Side-chain swaps in a minibinder against Sphingobacterium thioredoxin 1

A tryptophan just ahead of the active-site cysteines was the landmark of the binding site on thioredoxin 1 from Sphingobacterium, a small redox protein. Nobody made or assayed any of the binders described here, so the structures and the effects on binding are all predictions.

The target sequence was: MIFLDQKSDKPRFMQFTAAWCGPCRVLNPIVDNIKSQKPAEVDFMRIDVDTQSDIAEEFNIRGVPTIILLDKDGKISWRHTGLASEKEIINQIDSLL

The 63-residue minibinder began as: MIAEVILDKDGNEENEVIRNGRTEIHYLFEGRLFVYLPEPQMAMKVRPKEARKILRIFRRLLQ

Predicted complex (target, then binder):
Amino acid sequence: MIFLDQKSDKPRFMQFTAAWCGPCRVLNPIVDNIKSQKPAEVDFMRIDVDTQSDIAEEFNIRGVPTIILLDKDGKISWRHTGLASEKEIINQIDSLL
Amino acid sequence: MIAEVILDKDGNEENEVIRNGRTEIHYLFEGRLFVYLPEPQMAMKVRPKEARKILRIFRRLLQ
């Protein structure tokens, strides 16, 4: 497992996306804005399911966008498929801080 | 089964299908077939066998 059950100094926010995904283009600027507000508190990563398929398979990603939020122990705190609002994402991140 | 051909603003063909009371929008990106689900606003790949079936429907409707 690359990420699951792996300890880390910070929670990890994993955003799964793809070039063919219209809703992903809406989510990207929302996540970028949150990242600019909390750059030291969470590790943000954007994962393309076509070019990084091994990571997408680890989490069984079927649809995009998908958000996986991992706590410091590498356990899934939140799994969300589809669009999410800035407020919803911030609430989930803050629950781990 | 209700199959419609819908063009997006760029003239790309889309097909709206209602399945079990839910809308699926099938569309092409770089010649490959994908599905968009308005609930929960996500996209996903179409399995190869299903893709061939859907593409035959598209071609029939466009004649």

In the starting model, the target's tryptophan, W20, lay in a loop with binder side chains gathered around it. The binder's F29 and F34 rested against it, F29 also reaching the target's A19, while the binder's Y27 hydrogen-bonded to its backbone. The binder's Y36 leaned on P23 in a nearby target helix.

The binder's fifth strand ran along the site, placing Q41 against the target's L83 and M42 against its T81. Next on that strand, A43 met the target's W20 and C21 and shared a main-chain hydrogen bond with its V64. The binder's K45 lay along W20 and formed a salt bridge with the target's D50, and the binder's R47 sat near a like charge, the target's R62. Each step applied one or two swaps to the best design so far.

Step 1. Versus the starting design, the Y27F+A43E variant was predicted to be a far weaker binder. Phenylalanine lacked the hydroxyl with which Y27 had bonded to the backbone of the target's W20, and glutamate brought bulk and charge to a spot where a methyl group had met the target's W20 and C21. The variant could not be placed reliably on the target. Either swap might have been responsible, and neither was kept.

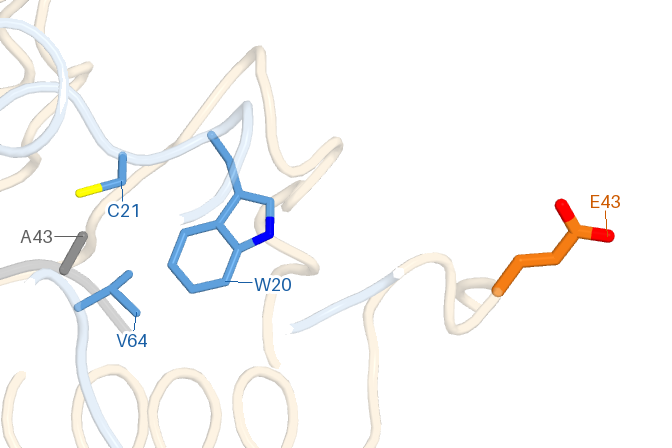
A43E is shown with the variant laid onto the earlier design's pose, the old side chain in gray, the new one in orange and the target's W20, C21 and V64 in blue. These views use one predicted model apiece and draw its polar contacts as dashes; the text follows the consensus of the predictions, so the two can differ.

Step 2. Upon F34L+Q41M, the complex was expected to form much less readily. The first swap took an aromatic ring away from the target's W20, and the second replaced the amide beside its L83 with a thioether. No dependable binding geometry emerged. Leucine may have been a poor substitute for a flat ring against tryptophan, but the pair did not separate the two effects. The starting design stayed.

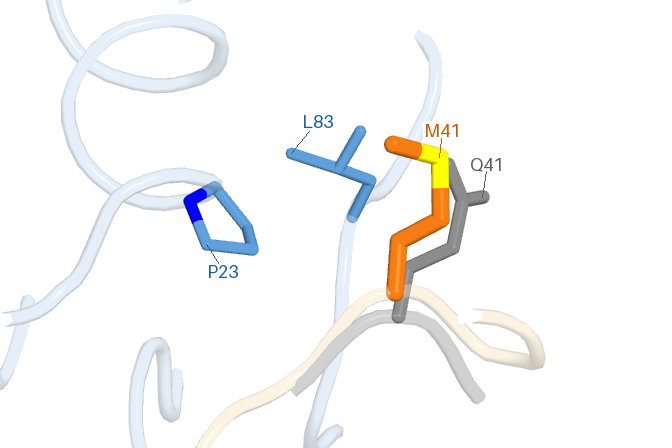
Q41M is shown with the target's P23 and L83.

Step 3. The takeaway for E4R+F58W was that predicted binding improved. Position 4, on the binder's first strand, and position 58, in its helix, made no lasting contact with the target before or after, so the contacts did not explain the gain. The charge reversal or the larger ring may have acted through the binder's own fold. Both swaps were carried forward.

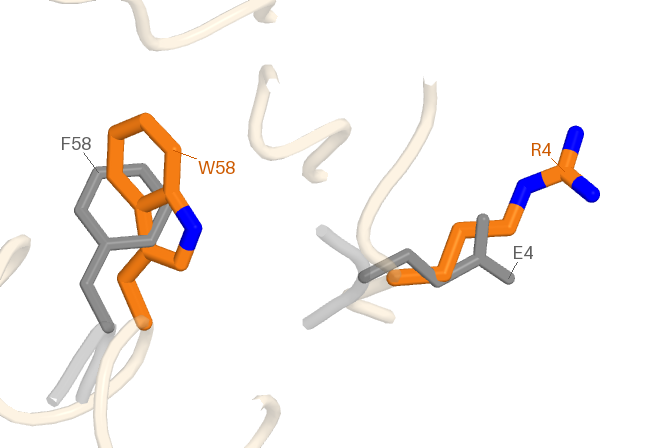
E4R and F58W are shown, with no target residue near enough to draw.

Step 4. F34Q+M44Q was computed to be strongly unfavorable for binding. The binder's F34 had rested on the target's W20, whereas its M44 had only brushed the target's W20, R62 and G63. With glutamine at both positions, the model gave no trustworthy arrangement of the complex. A polar amide would plausibly cover the tryptophan less well than a phenyl ring, though losing the methionine could also have mattered. The pair was dropped.

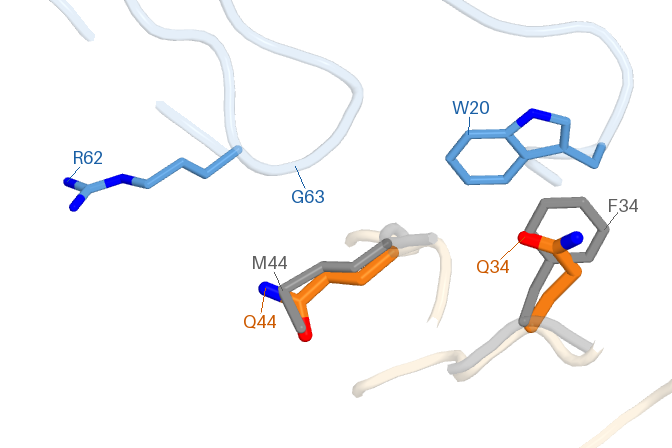
M44Q and F34Q appear beside the target's W20, R62 and G63.

Step 5. Versus the best design so far, the F29Q+P40A variant was predicted to bind much more weakly. Q29 still lay against the target's W20 but lost the contact with its A19. In the best design so far, the binder's loop residue P40 had sat against the target's T81 and G82 and made a main-chain hydrogen bond to its L83. Alanine merely grazed those three, without the bond, perhaps because proline's rigidity had helped position the loop. Both ends of the interface gave up contact, and neither swap was retained.

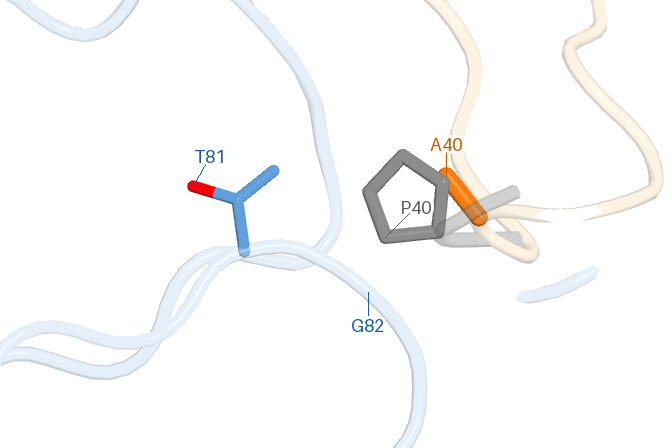
P40A is shown next to the target's T81 and G82.

Step 6. Upon M42A, the complex was expected to form about as readily as before. Methionine had reached from the fifth strand to the target's T81, while alanine made only glancing contact with the target's P23, V64, P65, T81 and G82. Because this swap came alone, it suggested that the long side chain contributed little on balance. The best design so far kept its methionine.

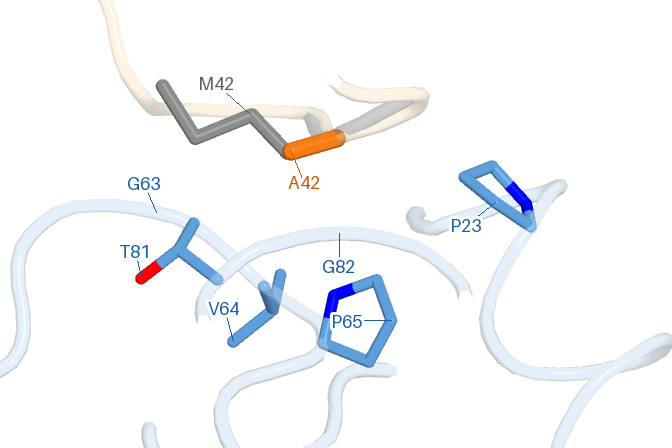
M42A is shown among the target's P23, G63, V64, P65, T81 and G82.

Step 7. For H26Y, the takeaway was that modelled binding improved. Position 26 lay on the binder's third strand, but neither histidine nor tyrosine engaged the target consistently. Neighbors on a strand point to opposite faces, so tyrosine may have steadied the sheet from behind the binder's Y27 and F29. The gain belonged to this one swap, although the contacts did not reveal its cause. H26Y was carried forward.

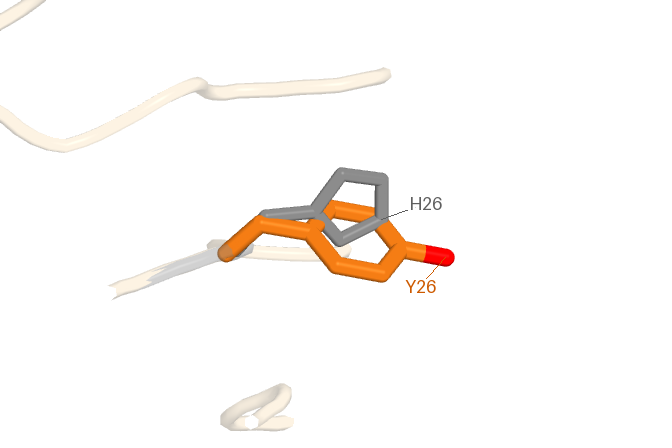
H26Y is shown, with no target residue within drawing range.

Step 8. N15L+M42A was predicted to be favorable for binding. Position 15, on the binder's second strand, had no regular contact with the target as either residue. A42 again traded methionine's contact with the target's T81 for light touches around it, and the binder's P40 now settled against T81. Since M42A alone had been neutral, N15L was the likelier source of the gain, perhaps because leucine suits a strand better than asparagine. The background had changed since step 6, however, and a joint effect remained possible. Both swaps joined the best design so far.

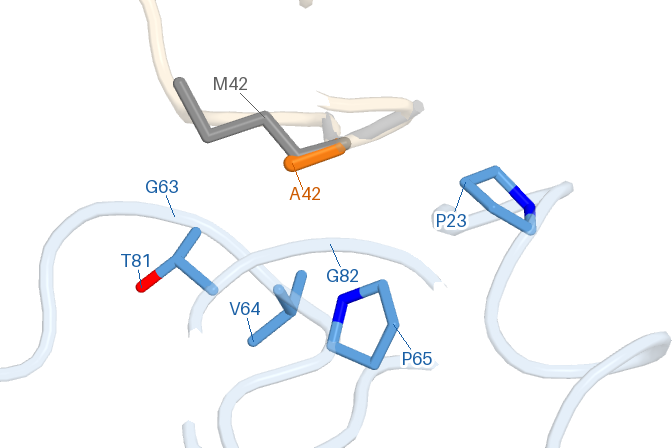
M42A appears with the target's P23, G63, V64, P65, T81 and G82.

Step 9. Versus the best design so far, the F34M+K45L variant was modelled as the weaker binder. M34 maintained contact with the target's W20. L45 gave up both of lysine's interactions, the contact with W20 and the salt bridge to the target's D50, and instead made a backbone hydrogen bond to the target's R62. Elsewhere, the binder's P40 gained contact with the target's G82 and a main-chain bond to its L83, and the binder's M44 met the target's G63. These additions apparently did not offset losing the lysine, the aromatic ring or both, and the pair was discarded.

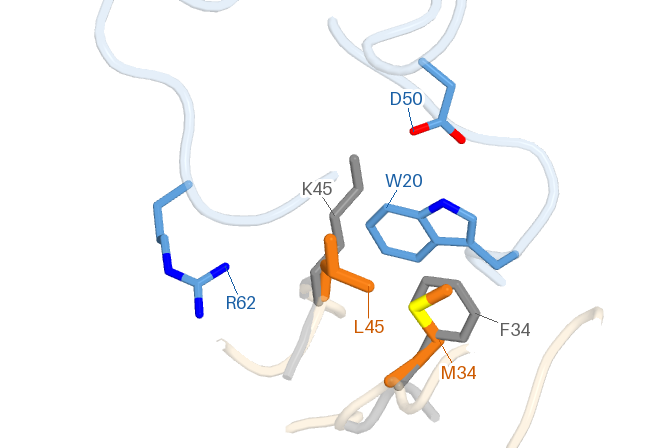
K45L and F34M are shown with the target's W20, D50 and R62.

Step 10. Upon Q41H+A43M, the complex was predicted to form far less readily. H41 stayed against the target's L83, and M43 kept alanine's contacts with the target's W20, C21 and V64 while also reaching its P23. The binder's P40 and K45 gained backbone hydrogen bonds to the target's L83 and R62, respectively. Yet the binder's F29 came away from the target's A19, and P40 from the target's T81. One reading was that a longer side chain at 43 shifted how the binder sat, though histidine could have shared the blame. Neither swap was kept.

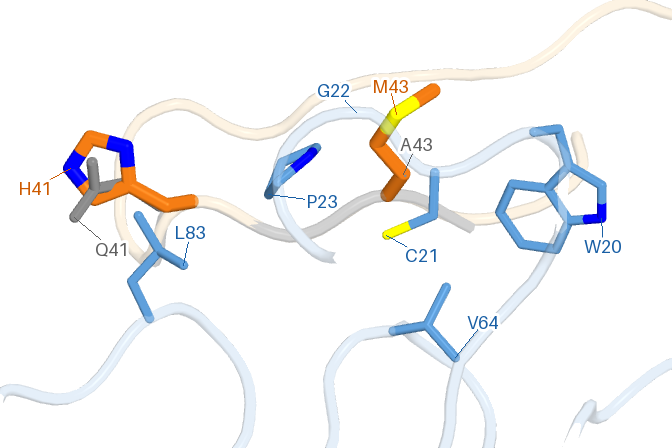
A43M and Q41H are shown near the target's W20, C21, G22, P23, V64 and L83.

Step 11. The takeaway for F34M+A43M was that predicted binding deteriorated sharply. Both methionines touched the target's W20, and M43 again added the target's P23 while keeping the contacts alanine had made. The binder's P40 and M44 made the same gains as in step 9, but its F29 once more lost the target's A19. F34M had fared less badly alongside K45L, which pointed toward bulk at 43 as a liability without isolating it. The best design so far was unchanged.

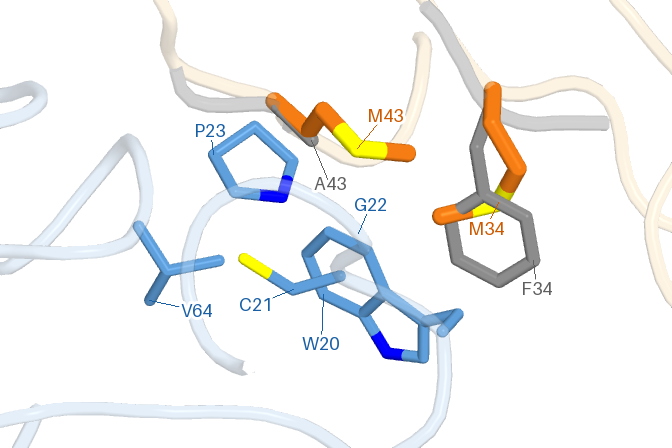
A43M and F34M appear with the target's W20, C21, G22, P23 and V64.

Step 12. P40H+A43E was computed to be highly unfavorable for binding. Where proline had rested on the target's T81, histidine only skimmed its T81, G82 and L83. E43 preserved the main-chain bond to the target's V64 and the contact with its W20, but exchanged its C21 for P23. A carboxylate would probably be costly to strip of water in such nonpolar surroundings. The binder's K45 and R47 picked up contacts with the target's R62, while its F29 again left the target's A19. Both swaps were set aside.

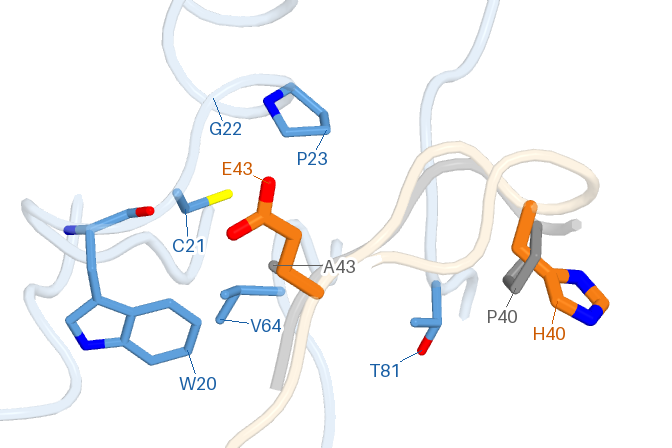
A43E and P40H are shown beside the target's W20, C21, G22, P23, V64 and T81.

Step 13. Versus the best design so far, the A43K+M44L variant was expected to be a much weaker binder. A long, positive side chain replaced the methyl beside the target's W20 and C21, and leucine replaced a methionine at the fringe of the target's W20, R62 and G63. The resulting placement was too uncertain to read new contacts from. Variants with either charge at 43, or with neutral methionine, had now fared badly, suggesting size as the common problem. The pair was not kept.

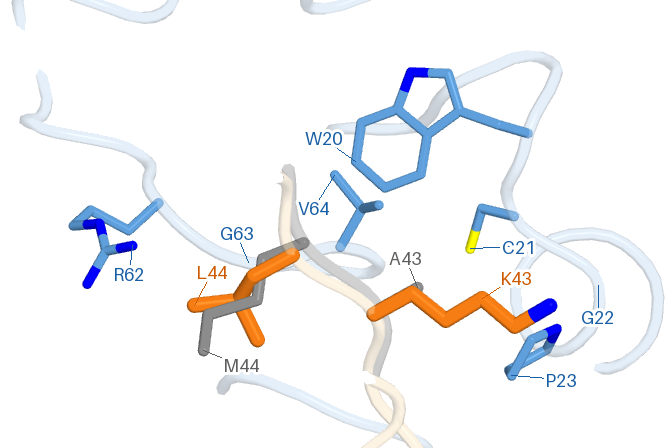
A43K and M44L are shown with the target's W20, C21, G22, P23, R62, G63 and V64.

Step 14. Upon A43H+R47A, the modelled complex formed much less readily. H43 lay against the target's W20, C21 and P23 and retained the bond to its V64, but the binder's Y36 lost the target's P23, and its Q41 lost the target's L83. In this background, the binder's loop position 47 had no persistent target contact as arginine or alanine. Histidine was therefore the likelier cause, its ring perhaps wedging neighboring side chains off the surface. Neither swap went forward.

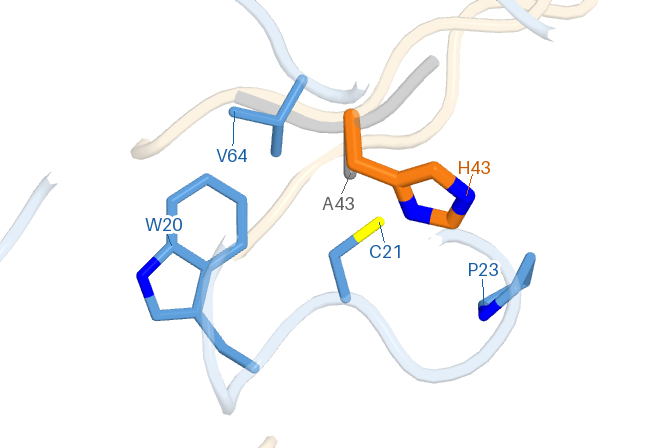
A43H is shown against the target's W20, C21, P23 and V64.

Step 15. For A42P+K45R, the takeaway was that computed binding deteriorated greatly. The binder's A42 had made only faint contacts around the target's V64 and T81, while its K45 had engaged the target's W20 and D50. No credible docking was found for the variant. Proline, with its constrained backbone and missing amide hydrogen, could have distorted the strand right beside A43's bond to V64. Arginine preserved the charge, but its broader head may have fitted differently. The pair was rejected.

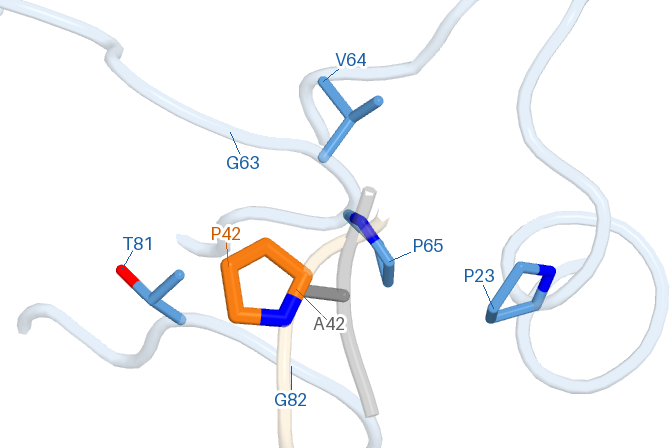
A42P is shown among the target's P23, G63, V64, P65, T81 and G82.

Step 16. Q41M+R47S was predicted to be roughly neutral for binding. M41 stayed against the target's L83 and added a main-chain hydrogen bond to it, while S47, like the arginine, found no stable partner on the target. The extra bond brought no evident benefit. This tolerance of methionine hinted that F34L had been the costly swap in step 2, albeit in a different background. The best design so far stood.

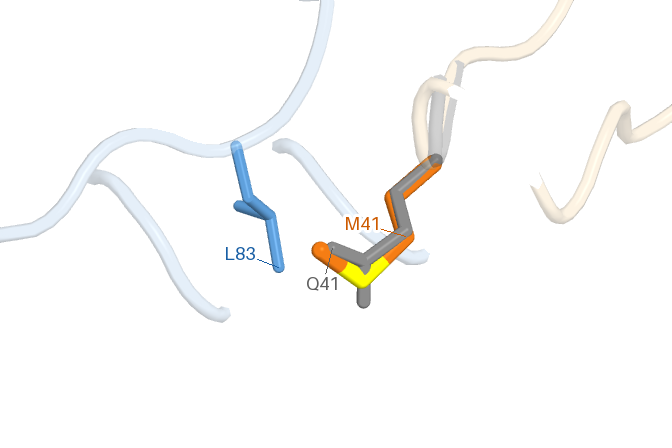
Q41M is shown beside the target's L83.

The best design overall came from step 8 and carried E4R+N15L+H26Y+M42A+F58W. It was predicted to bind far better than the start, with a confidently modelled interface.

Its sequence was: MIARVILDKDGNEELEVIRNGRTEIYYLFEGRLFVYLPEPQAAMKVRPKEARKILRIWRRLLQ

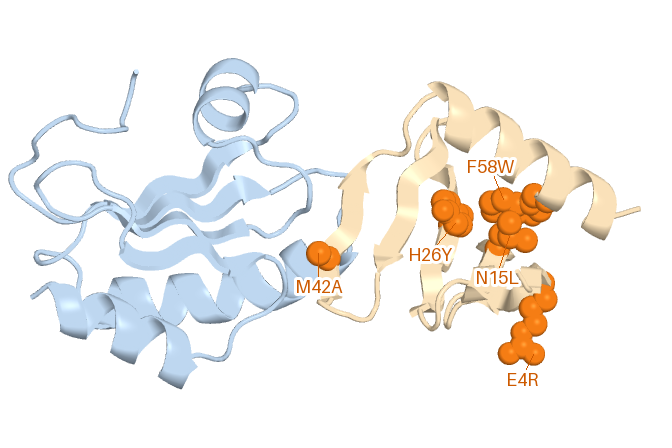
The whole final complex is shown with the target in pale blue, the binder in pale orange and the side chains that differ from the start as orange spheres.

The predictions favored a binder that surrounded the target's W20 with aromatic rings at positions 29 and 34, a hydrogen-bonding tyrosine at 27, and a lysine at 45 that also reached the target's D50. They favored a small alanine at 43, where the binder's strand bonded to the target's V64. The binder's Y36, P40 and Q41 completed the interface against the target's P23, T81 and L83, with methionine apparently tolerated at 41 and alanine sufficient at 42. Most of these preferences were inferred from paired swaps, and Y36 was never varied. The predictions argued against bulk or charge at 43, proline at 42, and giving up the rings around W20, the proline at 40 or the lysine at 45. The predicted gains came with that core left intact and with larger side chains at positions outside the interface.